# Reading an antibody interface on a DUF3310 domain

The surface this antibody Fv covers on its target, a DUF3310 domain-containing protein, is mostly helical. It combines a histidine flanked by a short loop, a hydrophobic patch of phenylalanines and leucines, and a cluster of basic side chains.

Target sequence: MSALDTQVAGGHYKSLKIQPIEYIHANSIPFAEGSVIKYVTRWRDKGGLADLEKAKHFLELLIELEQRARGLE

Starting Fv: VH: QVQLQESGPGLVKPSETLSLTCTVSGGSISDYFWTWIRQPPGKGLEWIGYILHSGIANYNPSLKSRVTISVDTSKSQFSLKLSSVTAADTAVYYCATIYYDDDGKGYRMDVWGHGTTVTVSS VL: DIQMTQSPSSVSASVGDRVTITCRASQGVLFLLAWYQQKPGKAPKLLIYAADNLQSGVPSRFSGSGSGTDFTLTISSLQPEDFATYYCQQTYSTPWTFGQGTKVEIK

Every structure and every change in binding here is a prediction, not a measurement. Residues are numbered sequentially along each chain, not by an antibody scheme, and the binder's are marked heavy or light. Each variant is compared with the parent, the best design so far.

## Heavy Y32H and light L30W

Heavy Y32 grazes target L4 and D5, while light L30 rests against target L61. How would you characterise the predicted effect of heavy Y32H with light L30W?

Unfavourable: predicted binding suffers. The histidine makes no steady contact, and the tryptophan spreads over target A32, L61, L62 and L65. The pose shifts, and the hydrogen bond from heavy Y100 to target K38 goes, along with light Y92's packing on target P30 and F31. The large ring may gain surface at its neighbours' expense.

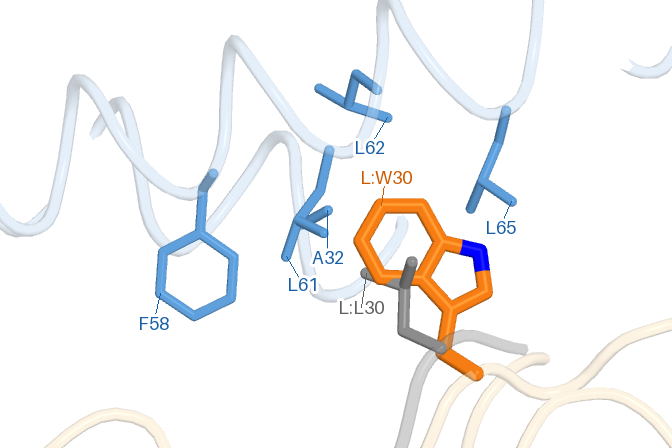
Light L30W beside target A32, F58, L61, L62 and L65, with the old side chain gray, the new one orange and the target's residues blue. The close-ups each come from a single predicted structure, whose polar contacts are dashed; a bond that most other predictions lack is treated as absent in the text.

## Heavy Y99D

Heavy Y99, in CDR-H3, has no lasting contact with the target. In your opinion, does Y99D push predicted affinity up or down?

Up, and this variant becomes the parent. The contacts do not explain why: the aspartate also stays clear of the target, heavy Y100 loses its hydrogen bond to target K38, and light F31 and Y92 lose their packing on target F31.

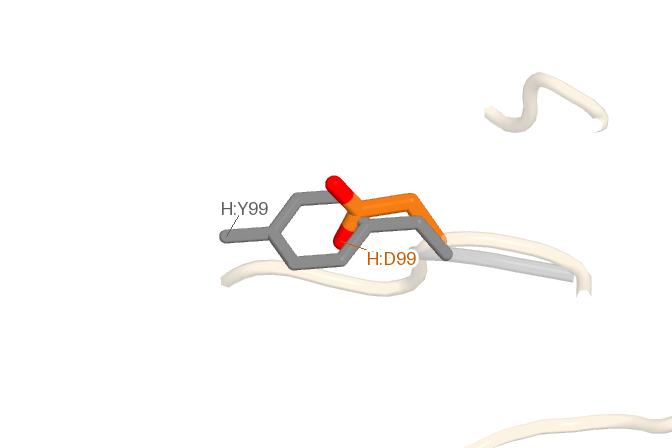
Heavy Y99D, with no target residue near enough to draw.

## Heavy D102L and light Y92W

Heavy D102 forms salt bridges with target R42 and K46. Light Y92 lies against target P30 and L65, hydrogen-bonds to target E33 and pairs backbone to backbone with target F31. True or false: heavy D102L with light Y92W weakens modelled binding?

True, and by a wide margin. The leucine finds no partner, and the tryptophan settles on target A32, L62 and L65 without the tyrosine's hydrogen bonds. Heavy D103 gains a salt bridge to target K54, but this apparently cannot offset the polar contacts lost.

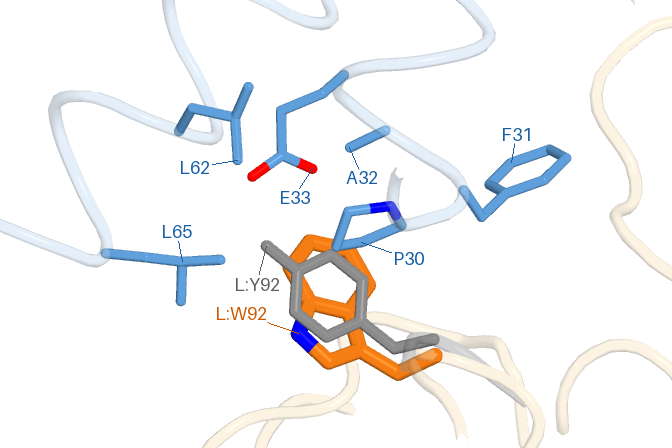
Light Y92W with target P30, F31, A32, E33, L62 and L65.

## Heavy G106N and Y107H

Heavy G106 brushes target F31. Heavy Y107 packs against both that ring and target H25, to which it also hydrogen-bonds. What is the expected effect of G106N with Y107H?

Strongly unfavourable: predicted binding suffers badly. The asparagine still only brushes target F31, and the histidine keeps that ring but lets go of target H25, probably for lack of reach. Heavy F33 also leaves target I21, and heavy Y50 stops packing on target H25.

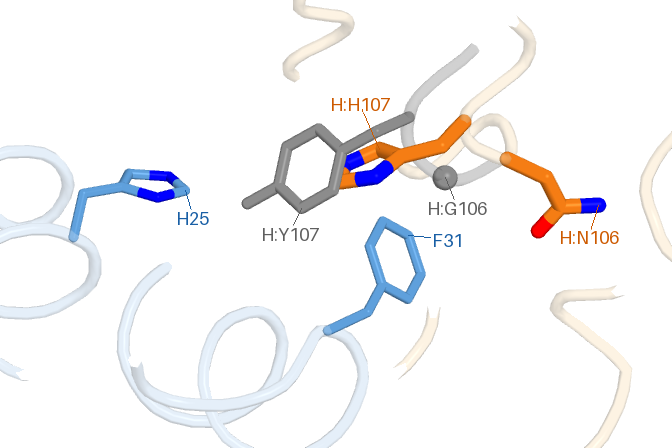
Heavy Y107H and G106N near target H25 and F31.

## Heavy D102W

Heavy D102 pairs with the positive charges of target R42 and K46. Would you expect D102W to raise or lower affinity?

Predicted affinity goes down. The tryptophan leans on target K38 but cannot form salt bridges. The lost charge, the added bulk or both may be responsible.

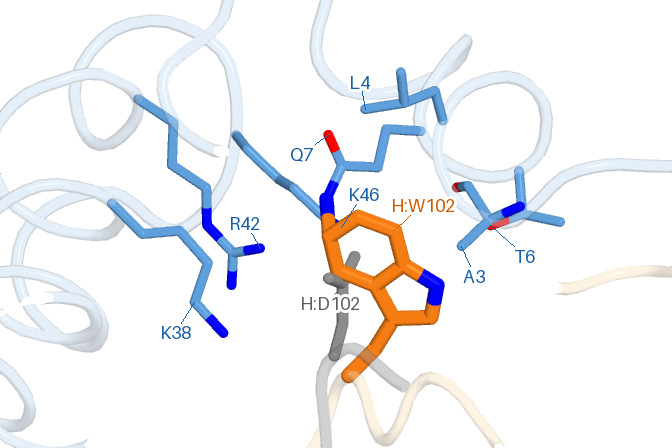
Heavy D102W with target K38, R42 and K46 among the surrounding residues.

## Heavy I56S

Heavy I56, in CDR-H2, lies across target E22, H25 and A26. True or false: I56S is predicted to make a weaker binder?

True, it becomes weaker in the model. The serine hydrogen-bonds to target E22, as heavy S54 now does, and light F31 regains target F31, but the isoleucine's packing is gone. Exposed hydrogen bonds compete with water and probably repay less than a snug hydrophobic fit.

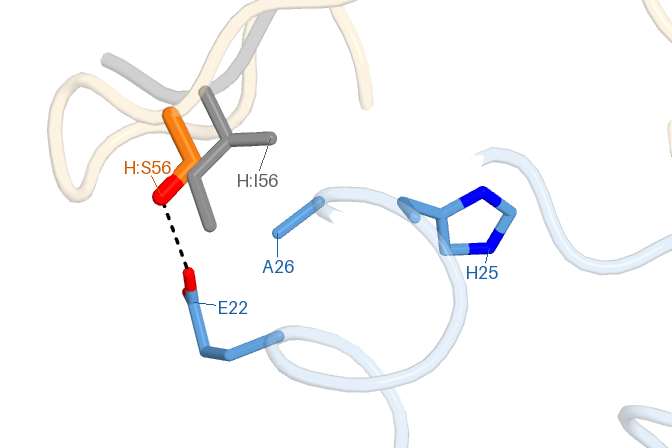
Heavy I56S facing target E22, H25 and A26.

## Heavy G104N and G106R

Heavy G104 sits lightly against target F31, Y39 and F58, and heavy G106 against target F31. How would you describe the computed effect of G104N with G106R?

Very unfavourable: computed binding falls sharply. The asparagine holds no steady contact, the arginine lies on target F31, and the pose moves. Heavy D103 reaches target K54, and light F31 and Y92 return to target F31, yet the pair may distort CDR-H3 or bring unwelcome positive charge near the basic cluster.

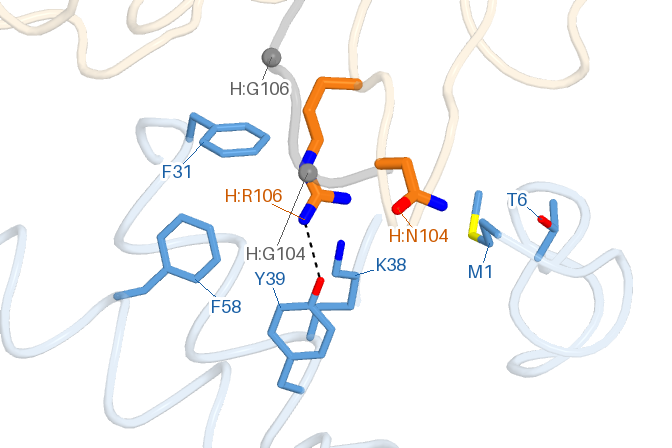
Heavy G106R and G104N near target F31, K38, Y39 and F58.

## Heavy I56Y and light G28Q

Heavy I56 covers target E22, H25 and A26, and light G28 just reaches target L65. Which way do you think heavy I56Y with light G28Q moves predicted affinity?

Down, a long way. The tyrosine keeps only target A26, and the glutamine takes up target L65 as light L30 loses it. Light Y92 also gives up target P30 and its hydrogen bond to target E33. Despite some new contacts elsewhere, the larger side chains seem to unsettle the existing fit.

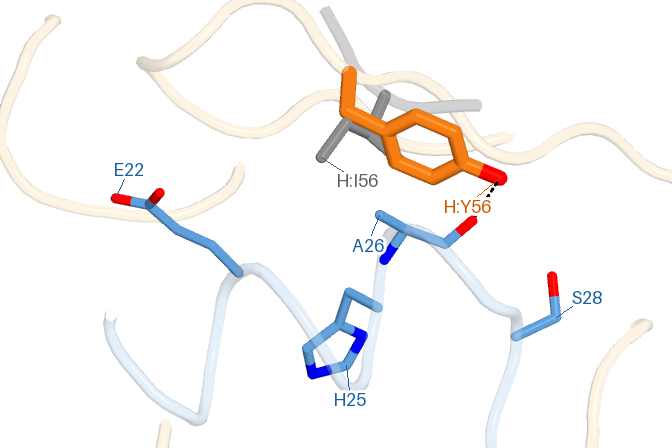
Heavy I56Y beside target E22, H25, A26 and S28.

## Heavy Y100D and G104D

Heavy Y100 packs against target I21, while heavy G104 skims target F31, Y39 and F58. True or false: Y100D with G104D weakens predicted binding?

False, the modelled binder becomes stronger, and both substitutions pass into the new parent. Heavy D100 has no steady contact, but heavy D104 forms a salt bridge with target K54, hydrogen-bonds to target Y39 and packs against target Y39 and F58. An acid suits this basic region, so these contacts are a plausible cause, although neither substitution is tested alone.

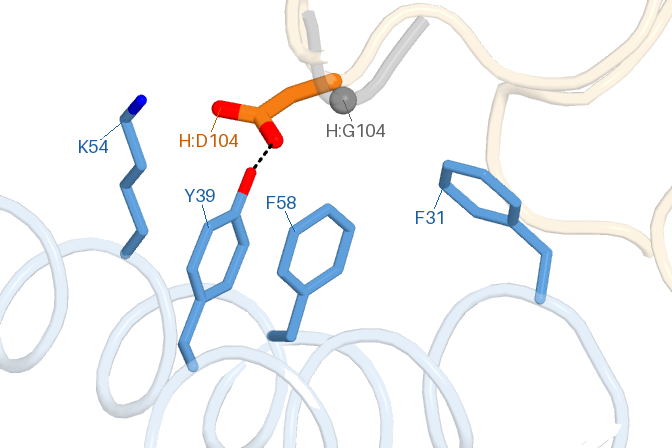
Heavy G104D with target F31, Y39, K54 and F58.

## Heavy S30K

Heavy S30, in CDR-H1, makes no stable contact with the target. How would you characterise the predicted effect of S30K?

Neutral: predicted binding is essentially unaltered, and the parent stays. The lysine only grazes target A3, probably leaving its charge in water.

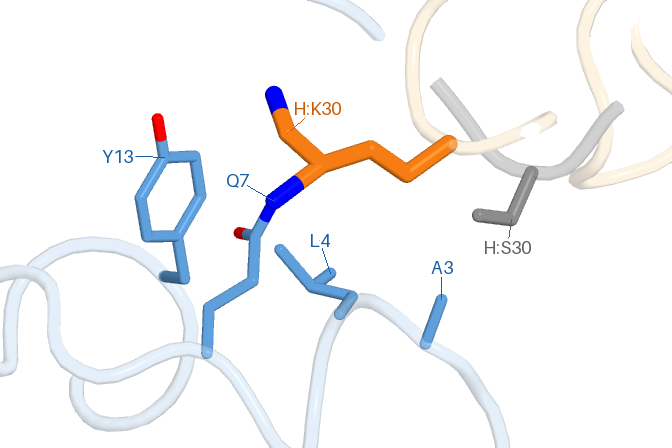
Heavy S30K near target A3, L4, Q7 and Y13.

## Heavy Y50P and light Y92V

Heavy Y50 packs against and hydrogen-bonds to target H25. Light Y92 now touches target P30 and E33, with hydrogen bonds to target E33 and the backbone of target F31. In your view, does heavy Y50P with light Y92V send modelled affinity up or down?

Steeply down. The proline loses contact, and the valine keeps only the backbone bond. The pose shifts, bringing heavy D101 onto the target but pulling heavy L52 and I56 off target H25 and parting heavy D102 from target K38. Losing both rings probably removes support on either side of the target's loop, and proline may also strain its strand.

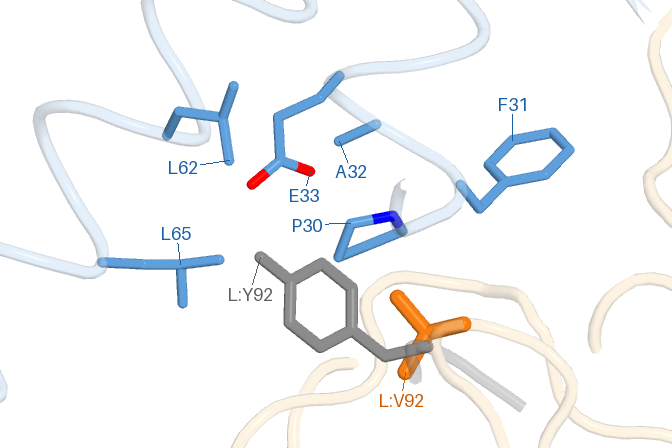
Light Y92V with target P30, F31, A32, E33, L62 and L65.

## Heavy L52V

Heavy L52 rests on target I21 and H25. True or false: L52V makes a weaker predicted binder?

False; its modelled binding barely shifts, and the parent is kept. Valine touches the same residues, so a slightly shorter aliphatic side chain appears to suffice.

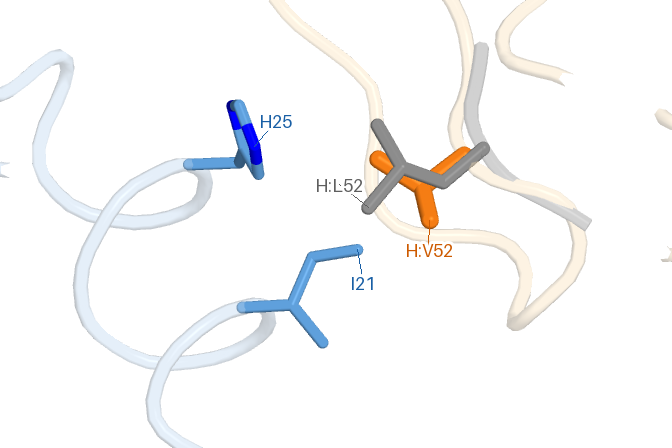
Heavy L52V against target I21 and H25.

## Light L30N and Y92F

Light L30 packs against target L61 and L65. Light Y92 lies on target P30 and E33 and hydrogen-bonds to target E33 and F31. What effect would you predict for L30N with Y92F?

Highly unfavourable: predicted binding is far poorer. The complex cannot be placed reliably, so the new contacts are unknown. Asparagine is a polar partner for leucines, and phenylalanine lacks tyrosine's hydroxyl; either could matter.

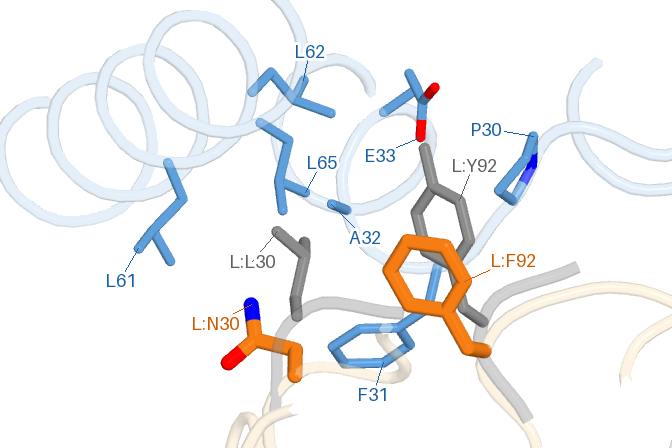
Light Y92F and L30N with target P30, F31, E33, L61 and L65.

## Heavy I56F and light L30G

Heavy I56 sits on target E22, H25 and A26, and light L30 on target L61 and L65. Do you expect heavy I56F with light L30G to lift or lower affinity?

Predicted affinity drops far, and again no trustworthy arrangement emerges. Glycine leaves no side chain to meet the target's leucines, and a flat ring may fit poorly in the isoleucine's place, but their shares cannot be separated.

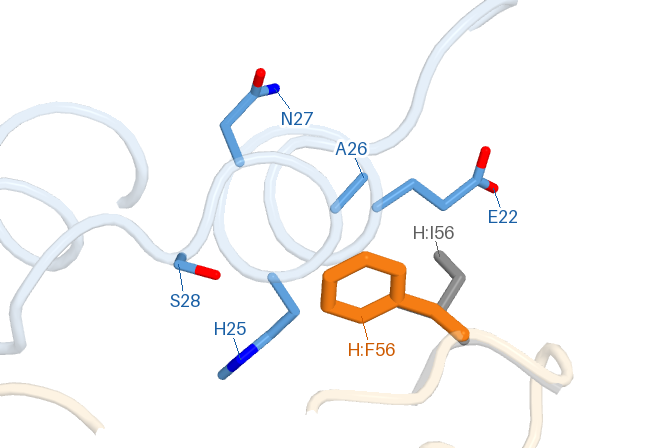
Heavy I56F, with the variant laid onto the parent's pose, near target E22, H25 and A26.

## Light L30Y

Light L30 meets the leucines at target positions 61 and 65. True or false: L30Y weakens computed binding?

True, computed binding is weaker. Like tryptophan earlier, tyrosine covers target A32, L61, L62 and L65. Meanwhile light F31 loses target L61, and heavy D102 its salt bridge to target K38, again suggesting that a large ring here disturbs other contacts.

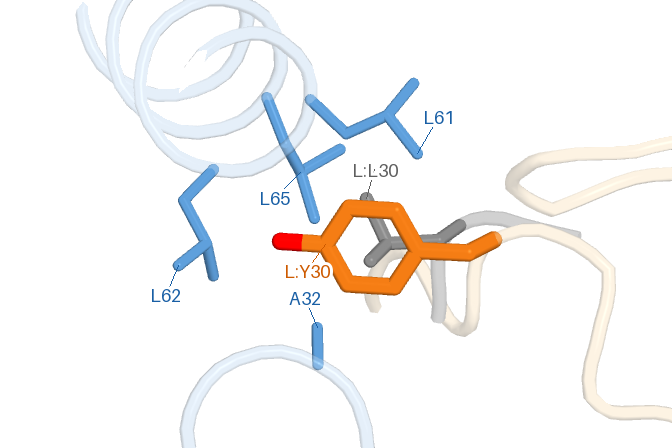
Light L30Y against target A32, L61, L62 and L65.

## Heavy D102M and light L30I

In this parent, heavy D102 forms salt bridges with target K38, R42 and K46, and light L30 touches target L61 and L65. How would you characterise the predicted effect of heavy D102M with light L30I?

Neutral: predicted binding hardly changes, so the parent stands. The methionine has no steady contact, and the isoleucine keeps only target L61. The contacts do not account for this tolerance. Heavy D104 may make the other acid less necessary, or the two substitutions may offset each other.

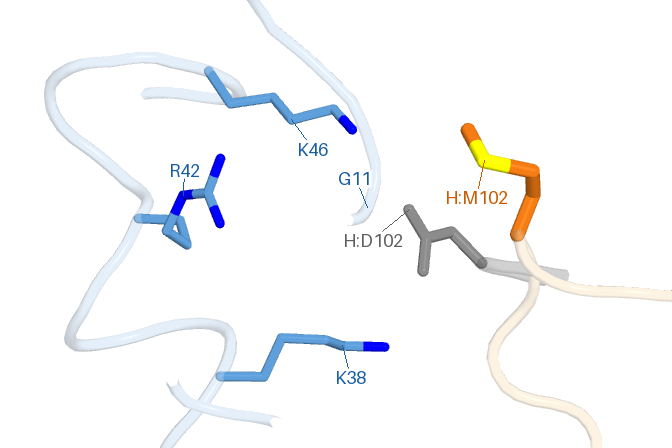
Heavy D102M near target G11, K38, R42 and K46.

## Light G28K and T91I

Light G28 only brushes target L65, and light T91 target F31. Would you say G28K with T91I pushes predicted affinity up or down?

Down, by a large margin. The lysine packs against target L65 and R68, where like charges probably repel, and the isoleucine adds no real contact. Light F31 also loses target L61, and light Y92 its packing on target E33.

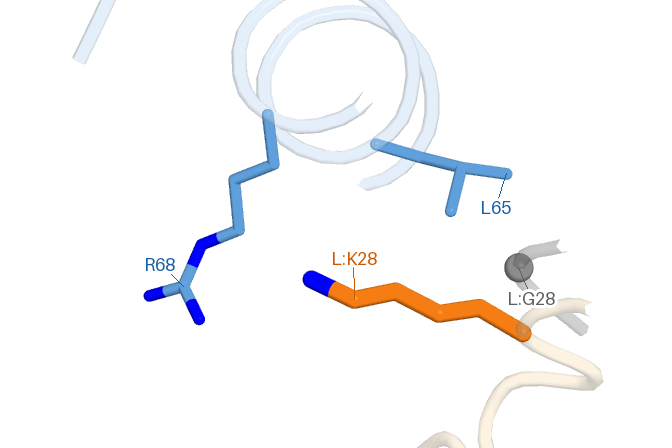
Light G28K beside target L65 and R68.

## Heavy Y50R

Heavy Y50 both packs against target H25 and hydrogen-bonds to it. True or false: Y50R is expected to weaken binding?

True, predicted binding weakens. Arginine keeps both kinds of contact, and the only loss is light Y92's packing on target E33, so the contacts explain little. A rigid, neutral ring may suit the histidine better than a flexible cation.

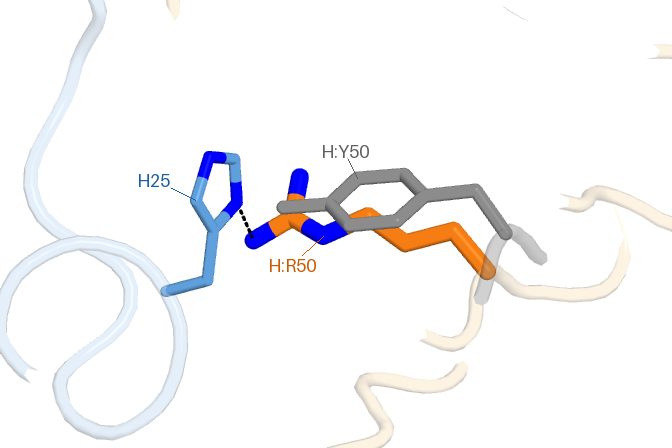
Heavy Y50R next to target H25.

## The resulting design

The best design carries heavy Y99D, Y100D and G104D, with the light chain unchanged. It is predicted to bind better than the starting Fv, and its interface is modelled with moderate confidence.

Final sequence: VH: QVQLQESGPGLVKPSETLSLTCTVSGGSISDYFWTWIRQPPGKGLEWIGYILHSGIANYNPSLKSRVTISVDTSKSQFSLKLSSVTAADTAVYYCATIDDDDDDKGYRMDVWGHGTTVTVSS VL: DIQMTQSPSSVSASVGDRVTITCRASQGVLFLLAWYQQKPGKAPKLLIYAADNLQSGVPSRFSGSGSGTDFTLTISSLQPEDFATYYCQQTYSTPWTFGQGTKVEIK

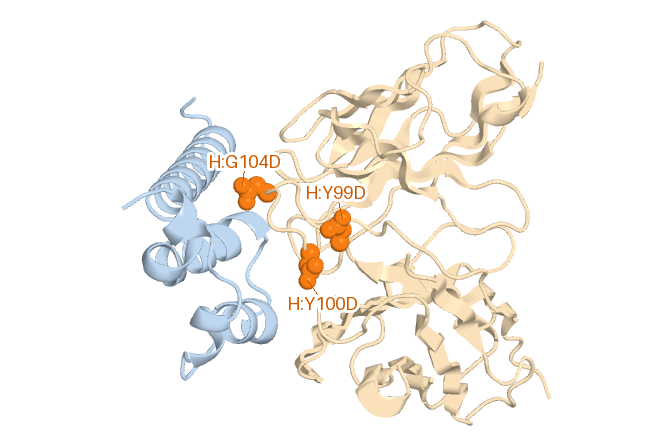
The whole final complex, with the target pale blue, the binder pale orange and the side chains that differ from the start as orange spheres.

## What this target wants from a binder

Around target H25, the predictions favour a ring of aromatic and aliphatic side chains: tyrosines at heavy 50 and 107 that pack and hydrogen-bond, isoleucine at heavy 56, and leucine or valine at heavy 52. Heavy F33 and N58 also contact this region but are never varied.

On the hydrophobic patch, they favour a mid-sized aliphatic residue at light 30, beside light F31 and L32. Tyrosine at light 92 ties in target P30, F31 and E33; every variant replacing it fares far worse, though each has a second substitution.

Toward the basic cluster, they favour an acidic CDR-H3. Heavy D104 meets target Y39 and K54, and heavy D102 meets target K38, R42 and K46, although methionine is tolerated there alongside light L30I. Aspartate at heavy 99 helps without a direct contact.

The predictions argue against large rings at light 30 or heavy 102, serine at heavy 56 and arginine at heavy 50. Less directly, from paired substitutions, they discourage aromatics at heavy 56, larger residues at heavy 106 or light 28, and positive charge near target R68. Extra contacts count for little when they displace those already in place.